Designing a helical minibinder against Altered inheritance of mitochondria protein 41

How does a small protein grip a surface that is largely at home in water? That is the problem posed by our site on Altered inheritance of mitochondria protein 41, from Marasmiineae. It is mostly helical, with a few nonpolar side chains scattered among charged and polar ones, and a binder must compensate for the water it displaces from any polar group it covers.

Here is the target sequence: MFPRYSSSLLLLARRYSTTAENDLRKALNSRVKDAMKSKNQLASTTLRSVLSEINAADKAASSPVSSSAIISIIRKAHARRQDSATQFTQASRPDLAEKELKEAELLEEFLPPLLSQDQVDTHLREVIGTLTPEEKAAGPKITGKIFKMFYGKVDKSVVDPEMVKKRVGVLLAEA

And here is the starting minibinder, 71 residues long: DLILLSALIKRLGRQMINYIDYIMEIARKEGMPPSEENEKEIEMLREFKEEVKEEIEELIRMIEKVIKKMQ

Folding the sequences together gives this model.
Amino acid sequence: MFPRYSSSLLLLARRYSTTAENDLRKALNSRVKDAMKSKNQLASTTLRSVLSEINAADKAASSPVSSSAIISIIRKAHARRQDSATQFTQASRPDLAEKELKEAELLEEFLPPLLSQDQVDTHLREVIGTLTPEEKAAGPKITGKIFKMFYGKVDKSVVDPEMVKKRVGVLLAEA
Amino acid sequence: DLILLSALIKRLGRQMINYIDYIMEIARKEGMPPSEENEKEIEMLREFKEEVKEEIEELIRMIEKVIKKMQ
């Protein structure tokens, strides 16, 4: 990974972290309007699907959901399309897999980059380093404290929670 | 192949929900002034959308249950 590329990803992540939820909603709505003007049906239907999910979440909360919640909705929508692409590929339907991947690529435009494994490890080692030997030996109970401390420092919207879970187990097993 | 069928139903379900949402948006944008009858029709479409979502999810669950039994 080139250093210039990593710096660009960090700037994009900071923009989304400091952006009000109105700006992200406006970006999504503006992109739908652009897709309709250019008659890009794949883009317009994909983005409207995500906006529908956001609207449903707003209604369930009885208020507009946060930017972090919107990013989580978009990441789930992205993951579902990646999973479908894998299923279509396994079923020898690369034509349908390609459609799913193009939709996923579009959604990536609205997602901040995820922290790398090295960046997650750095934060986890800082958290684990503040624990006493007795706490480190506490077994499964300490995992919850580590998660609480980690997510107190790092926004959930910029990490893969499954990677964090795996890395906690690996780093705790290290003597 | 039940895995392919599951993936197709998930994609079709997304597209059907999108079409229902599009129809509701057209009803609002076609210059229909707010009226009790227009709002009732939009609410009926919204309820229909939720019923469609529930039926699709149930169908997917039934397919996944069959897949598990075949393993």
């Amino acid at each position: 990974m080139f250093p210039r590329y990593s710096s660009s990803l960090l700037l994009l992540a900071r923009r989304y972290s400091t952006t009000a939820e109105n700006d992200l909603r406006k970006a999504l709505n503006s992109r739908v309007k652009d897709a309709m003007k250019s008659k890009n049906q794949l883009a317009s239907t994909t983005l409207r699907s995500v906006l529908s999910e956001i609207n449903a979440a707003d209604k369930a909360a009885s208020s507009p959901v946060s930017s972090s919640a919107i990013i989580s909705i978009i990441r789930k929508a992205h993951a579902r399309r990646q999973d479908s692409a894998t299923q279509f590929t396994q079923a020898s339907r690369p034509d349908l897999a390609e459609k799913e991947l193009k939709e996923a690529e579009l959604l990536e435009e609205f997602l901040p980059p995820l922290l790398s494994q090295d960046q997650v490890d750095t934060h986890l080692r800082e958290v684990i380093g503040t624990l006493t030997p007795e706490e480190k030996a506490a077994g499964p109970k300490i995992t919850g404290k580590i998660f609480k401390m980690f997510y107190g420092k790092v926004d959930k919207s910029v990490v893969d929670p499954e990677m964090v879970k795996k890395r906690v187990g690996v780093l705790l097993a290290e003597a | 192949d039940l895995i392919l069928l599951s993936a197709l139903i998930k994609r079709l379900g997304r597209q059907m929900i999108n079409y229902i949402d599009y129809i509701m948006e057209i009803a609002r944008k076609e210059g229909m002034p707010p009226s009790e009858e227009n709002e009732k029709e939009i609410e009926m479409l919204r309820e229909f959308k939720e019923e469609v979502k529930e039926e699709i999810e149930e169908l997917i669950r039934m397919i996944e249950k069959v897949i598990k039994k075949m393993q």

Every structure and every change in binding here comes from computation rather than measurement. Each trial mutates the best design so far, which we call the parent, and is judged against it.

We begin with L4F+A7Y, in the binder's first helix, and modeling suggests a loss of affinity. Both side chains become aromatic, but neither the start nor the variant can be placed reliably on the target, so no contact explains the loss.

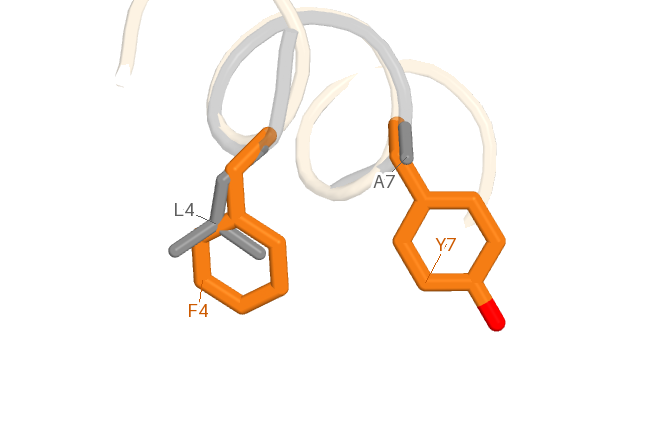
L4F+A7Y, with the old binder laid onto the new pose, old side chains gray and new ones orange; target residues, blue in close-ups, are too distant to appear here. Throughout, dashed lines are the polar contacts of just the one model drawn; only those that persist from model to model count as bonds in the text.

With R46K+E51K, in the second helix, the binder is predicted to bind much as before. One mutation preserves a positive charge and the other reverses a negative one. The binding geometry remains uncertain, and we keep the start.

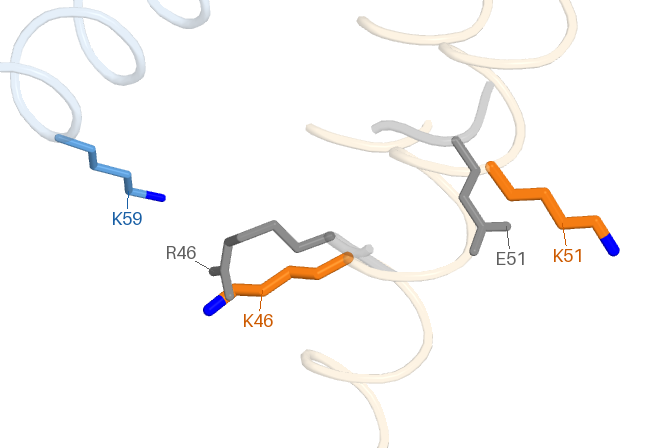
R46K+E51K, shown with target Lys59.

The bottom line on L4G+A7F is poorer predicted binding. Glycine tends to destabilize helices and phenylalanine adds bulk, but without a trustworthy complex we cannot say whether either effect matters.

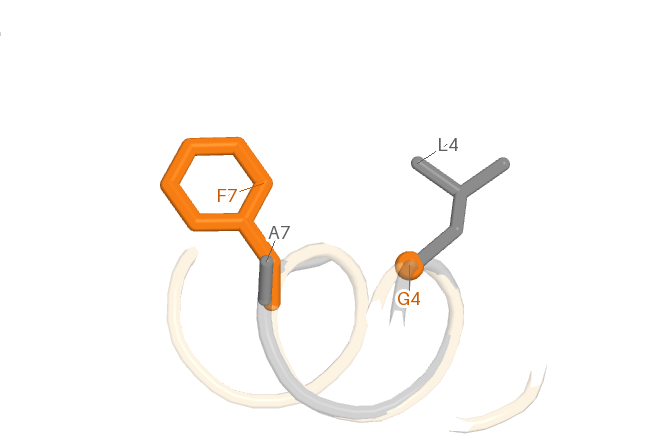
L4G+A7F, with the old binder laid onto the new pose and no target residue near enough to draw.

Upon A7R+L8F, modeling suggests, the binder loses affinity. The first helix acquires a long cationic side chain and a neighboring ring, and again there are no dependable contacts to interpret.

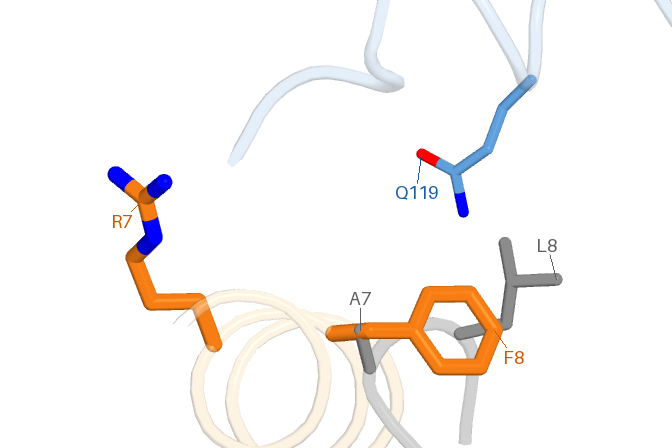
A7R+L8F, with target Gln119 and the old binder laid onto the new pose.

With I3R+L8M, the binder is expected to bind less avidly. Two branched hydrophobic residues in the first helix give way to a charged one and a flexible one. The placement is unresolved, as is the cause, and the start remains our parent.

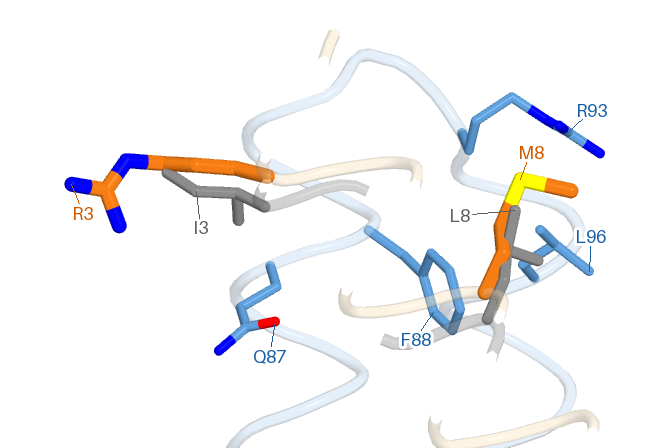
I3R+L8M, with target Gln87, Phe88, Arg93 and Leu96.

The verdict on R46K+M62L is greatly improved predicted binding, and this becomes the parent. The binder now adopts a well-defined position, yet neither Lys46 nor Leu62, both in its second helix, keeps steady contact with the target. The effect may be indirect, perhaps through how the binder's helices pack together. It is tempting to credit M62L, since R46K made little difference alongside E51K, but neither mutation is tested alone.

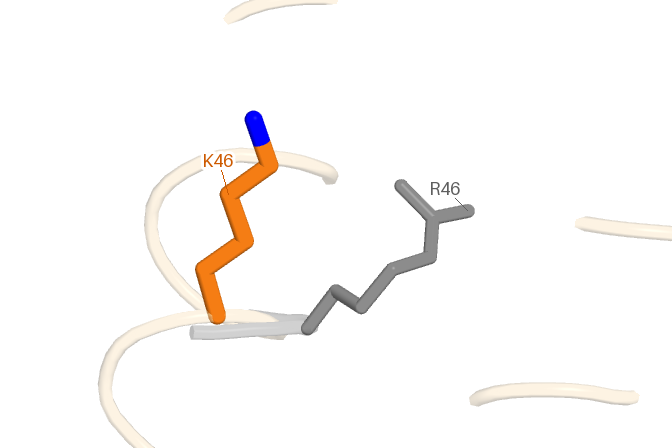
R46K, with the old binder laid onto the new pose and no target residue within drawing range.

Modeling suggests that, upon Y22A+E41Y, the binder loses a great deal of affinity. In the parent, Tyr22 on the first helix lies against target Arg48 and hydrogen-bonds to it, while Glu41 on the second rests on target Met36. Alanine offers neither ring nor hydroxyl, and a tyrosine at 41 may fit poorly. Either could explain why the variant no longer docks convincingly.

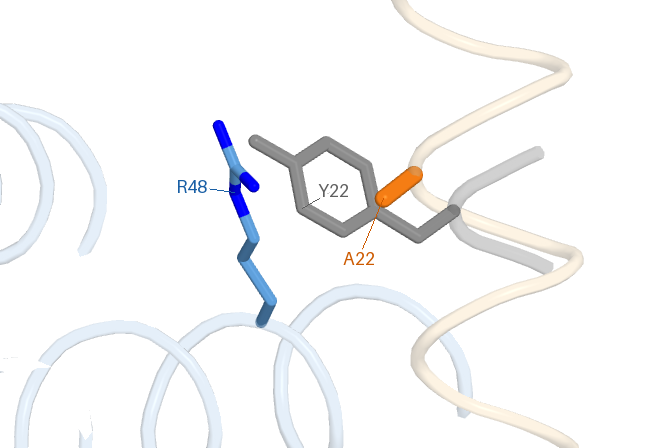
Y22A, shown with target Arg48.

With R11D+E37P, the binder is predicted to bind far less avidly. The parent's Arg11, in the first helix, forms salt bridges with target Glu100 and Glu103 and packs against Phe88 and Glu100. Aspartate would bring a negative charge to those acids, a plausible reason that the defined placement disappears. Binder Glu37 only grazes target Lys33 and Met36, but proline there could alter the second helix, so the blame may be shared.

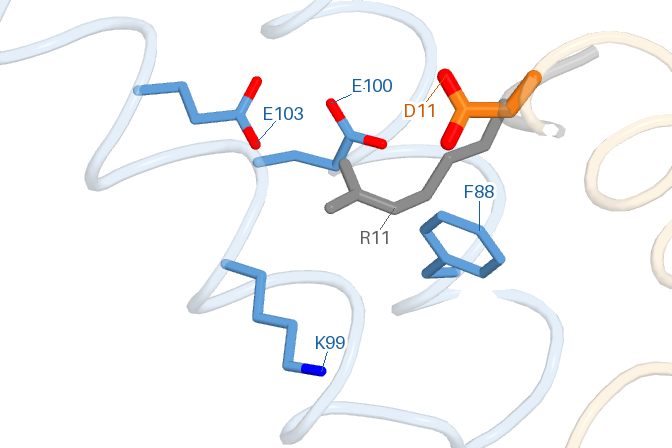
R11D laid onto the parent's pose, with target Phe88, Lys99, Glu100 and Glu103.

The bottom line on L4F+E47L is much poorer computed binding, with no reliable arrangement of the complex. The parent's Leu4 nestles against target Phe88, Ala91 and Arg93, whereas its Glu47, in the second helix, merely brushes target Gln41. A rigid ring may fit badly where leucine sits, although this pair cannot establish that.

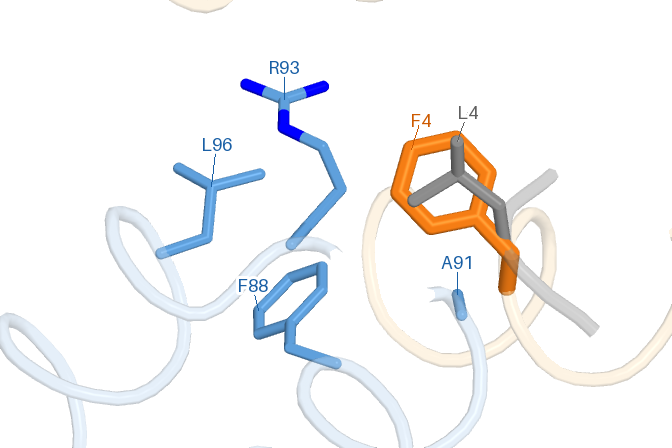
L4F, with target Phe88, Ala91, Arg93 and Leu96.

Upon I3H+L4W, modeling suggests, affinity falls steeply, and the binder's position becomes uncertain. In the parent, Ile3 leans on target Gln87, next to the patch that binder Leu4 covers. Every variant replacing Leu4, whether with something larger or smaller, has fared worse. That hints at a preference for a medium aliphatic side chain, though each variant carries a second mutation. The parent stays.

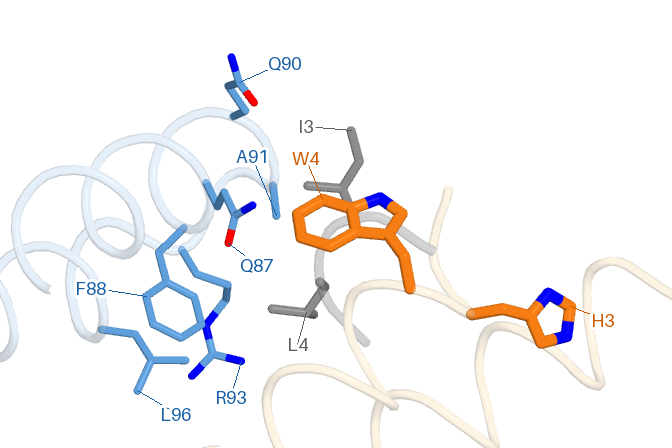
I3H+L4W laid onto the parent's pose, with target Gln87, Phe88, Gln90, Ala91, Arg93 and Leu96.

With D21E, the binder is expected to bind more avidly, and we carry the mutation forward. Asp21, in its first helix, hydrogen-bonds to target Ser52 and packs against it. Glutamate keeps the charge and the hydrogen bond but gives up the packing, and binder Arg11 stops packing against target Glu100. The extra methylene might ease the hydrogen bond's geometry, but the contacts do not really explain the gain.

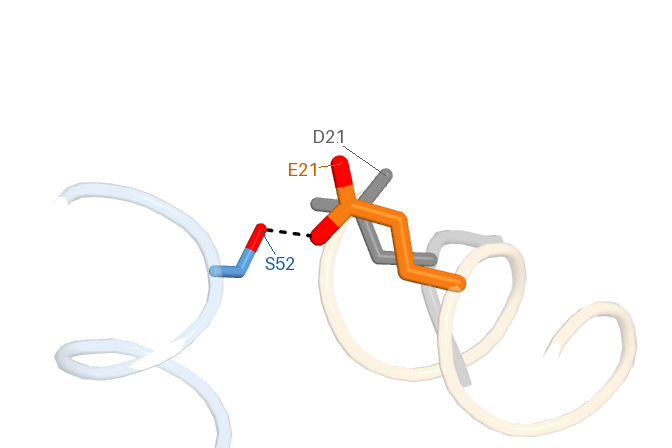
D21E, shown with target Ser52.

The verdict on I17K+E43V is much stronger predicted binding, making this the parent. On the first helix, Ile17 has no lasting target contact, while Lys17 lightly touches target Ser52 and Glu53, where a positive charge could be welcome. On the second, valine forfeits the salt bridge from Glu43 to target Lys39.

Contacts also shift elsewhere. Binder Tyr22 gains hydrogen bonds to target Ser44 and the Thr45 backbone, and binder Arg11 moves its packing from target Phe88 to Glu100. Binder Arg14 loses a salt bridge to target Glu103, and binder Asn18 a hydrogen bond to the Thr45 backbone. The benefit may lie in this resettling, and we cannot assign it to either mutation.

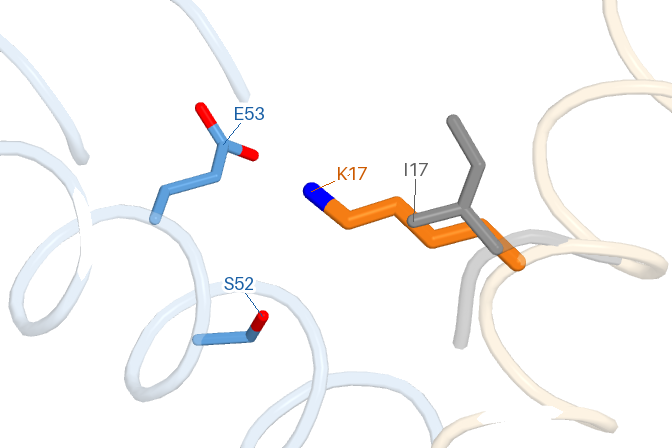
I17K, with target Ser52 and Glu53.

Modeling suggests that, upon K49R+E51G, the binder retains its affinity. In the second helix, position 49 makes no persistent target contact with either side chain, and glycine reduces Glu51's packing against target Gln41 to a glancing touch. That packing appears dispensable, and we keep the parent.

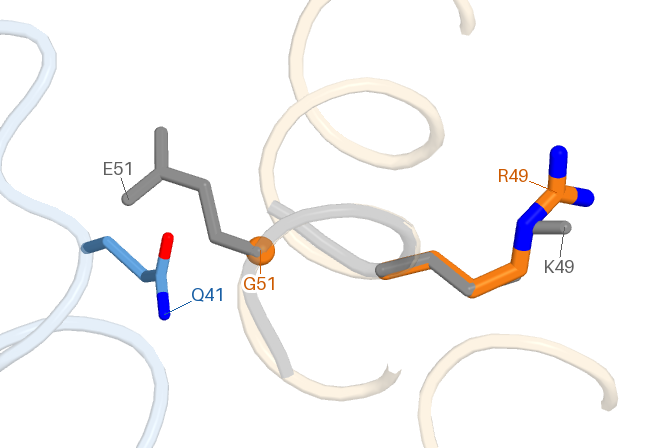
K49R+E51G, shown with target Gln41.

With R14H, the binder may well bind just as before, according to the prediction. Its Arg14, in the first helix, forms a salt bridge with target Glu100 but also presses against the like-charged target Arg81. Histidine exchanges these contacts for a hydrogen bond to Arg81, while binder Arg11 comes near another positive charge, target Lys99. Gains and losses plausibly cancel, and the mutation is not kept.

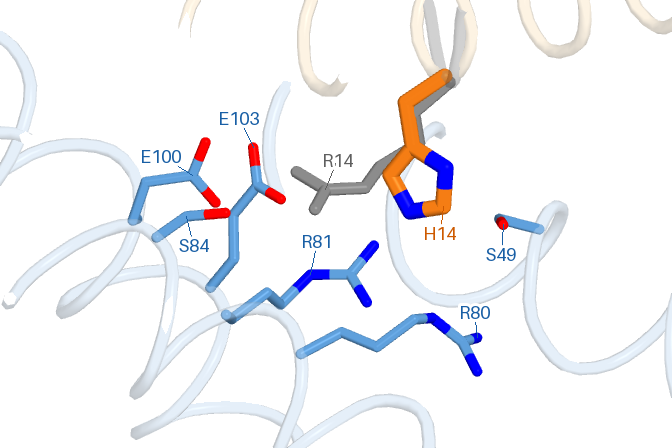
R14H, with target Ser49, Arg80, Arg81, Ser84, Glu100 and Glu103.

The bottom line on M44R is essentially unaffected predicted binding. Like methionine, arginine reaches from the second helix to pack against target Met36 and Lys39. It adds a hydrogen bond to the Met36 backbone, and binder Glu41 regains contact with that residue. Placing a positive charge beside Lys39 may offset these additions, and Met44 stays.

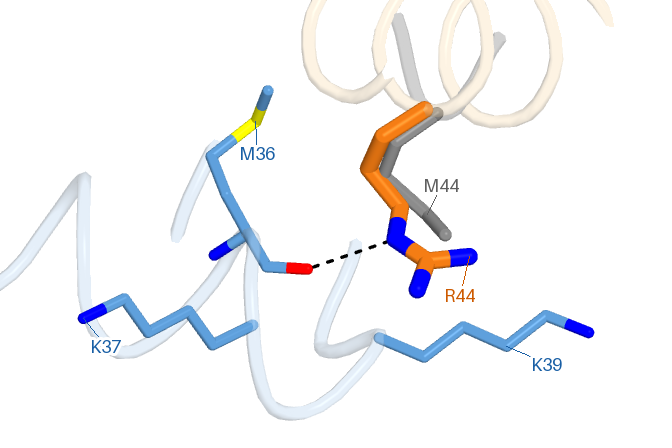
M44R, with target Met36, Lys37 and Lys39.

Upon F48Y+E54K, both in the second helix, modeled affinity holds about steady. Binder Phe48 lies across target Met36, Lys39, Asn40, Gln41 and Ser44. Tyrosine preserves most of this, trading the packing against Asn40 for a hydrogen bond to its backbone, and binder Glu51 gains one to target Gln41. Binder position 54 has no steady contact either way. The new bonds may merely replace bonds to water, and the parent is unchanged.

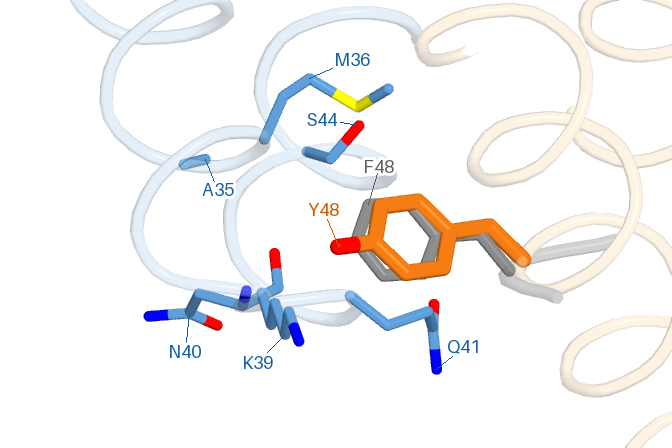
F48Y, with target Ala35, Met36, Lys39, Asn40, Gln41 and Ser44.

With E21D+F48Y, the binder is predicted to bind about as before, so neither mutation is kept. Its Asp21 retains the hydrogen bond to target Ser52 without the packing that Glu21 shows in this parent, and its Tyr48 covers phenylalanine's patch except for target Asn40. Binder Lys17 and Glu51 gain hydrogen bonds to target Ser52 and Gln41, respectively. Glutamate's earlier advantage may therefore depend on context, or be balanced here by the other changes.

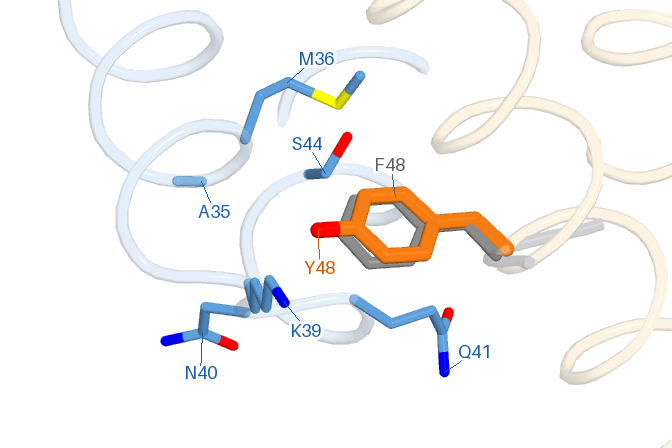
F48Y in the E21D+F48Y variant, with target Ala35, Met36, Lys39, Asn40, Gln41 and Ser44.

The best design overall carries I17K+D21E+E43V+R46K+M62L. It has a confidently modeled interface and is predicted to bind far better than the start.

Its sequence is: DLILLSALIKRLGRQMKNYIEYIMEIARKEGMPPSEENEKEIVMLKEFKEEVKEEIEELIRLIEKVIKKMQ

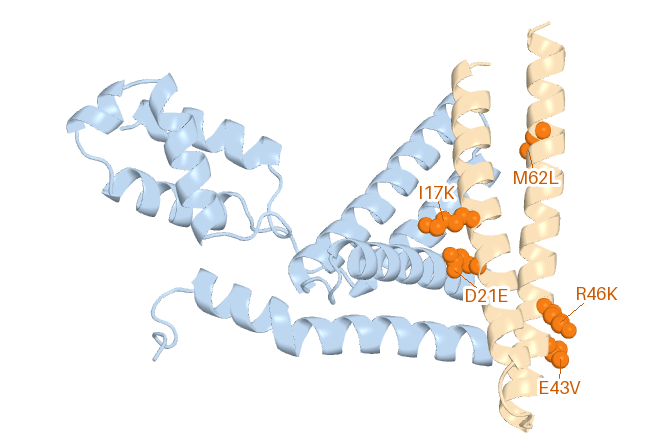
The whole final complex, with the target pale blue, the binder pale orange and side chains that differ from the start as orange spheres.

So what does this target want? Along the binder's first helix, the predictions favor aliphatic residues, Ile3, Leu4, Ala7 and Leu8, over the patch formed by target Gln87, Phe88 and Ala91. They favor a long positive side chain at 11, facing target Glu100 and Glu103, while position 14 accepts arginine or histidine. Farther along, binder Asn18 rests on target Thr45, an acid at 21 hydrogen-bonds to target Ser52, and a tyrosine at 22 offers packing to target Thr45 and Arg48 and hydrogen bonds to Ser44 and Thr45.

On the second helix, the predictions favor covering the region around target Met36 with a long side chain at 44, leucine at 45 and an aromatic ring at 48, while position 51 seems tolerant. They also favor keeping Lys46 with Leu62 and Lys17 with Val43, binder pairs that bring large computed gains with little direct contact. They argue against aromatic bulk at 4 and 7, glycine at 4, an acid at 11 and removal of the ring at 22, with the caution that each of these warnings comes from a pair of mutations.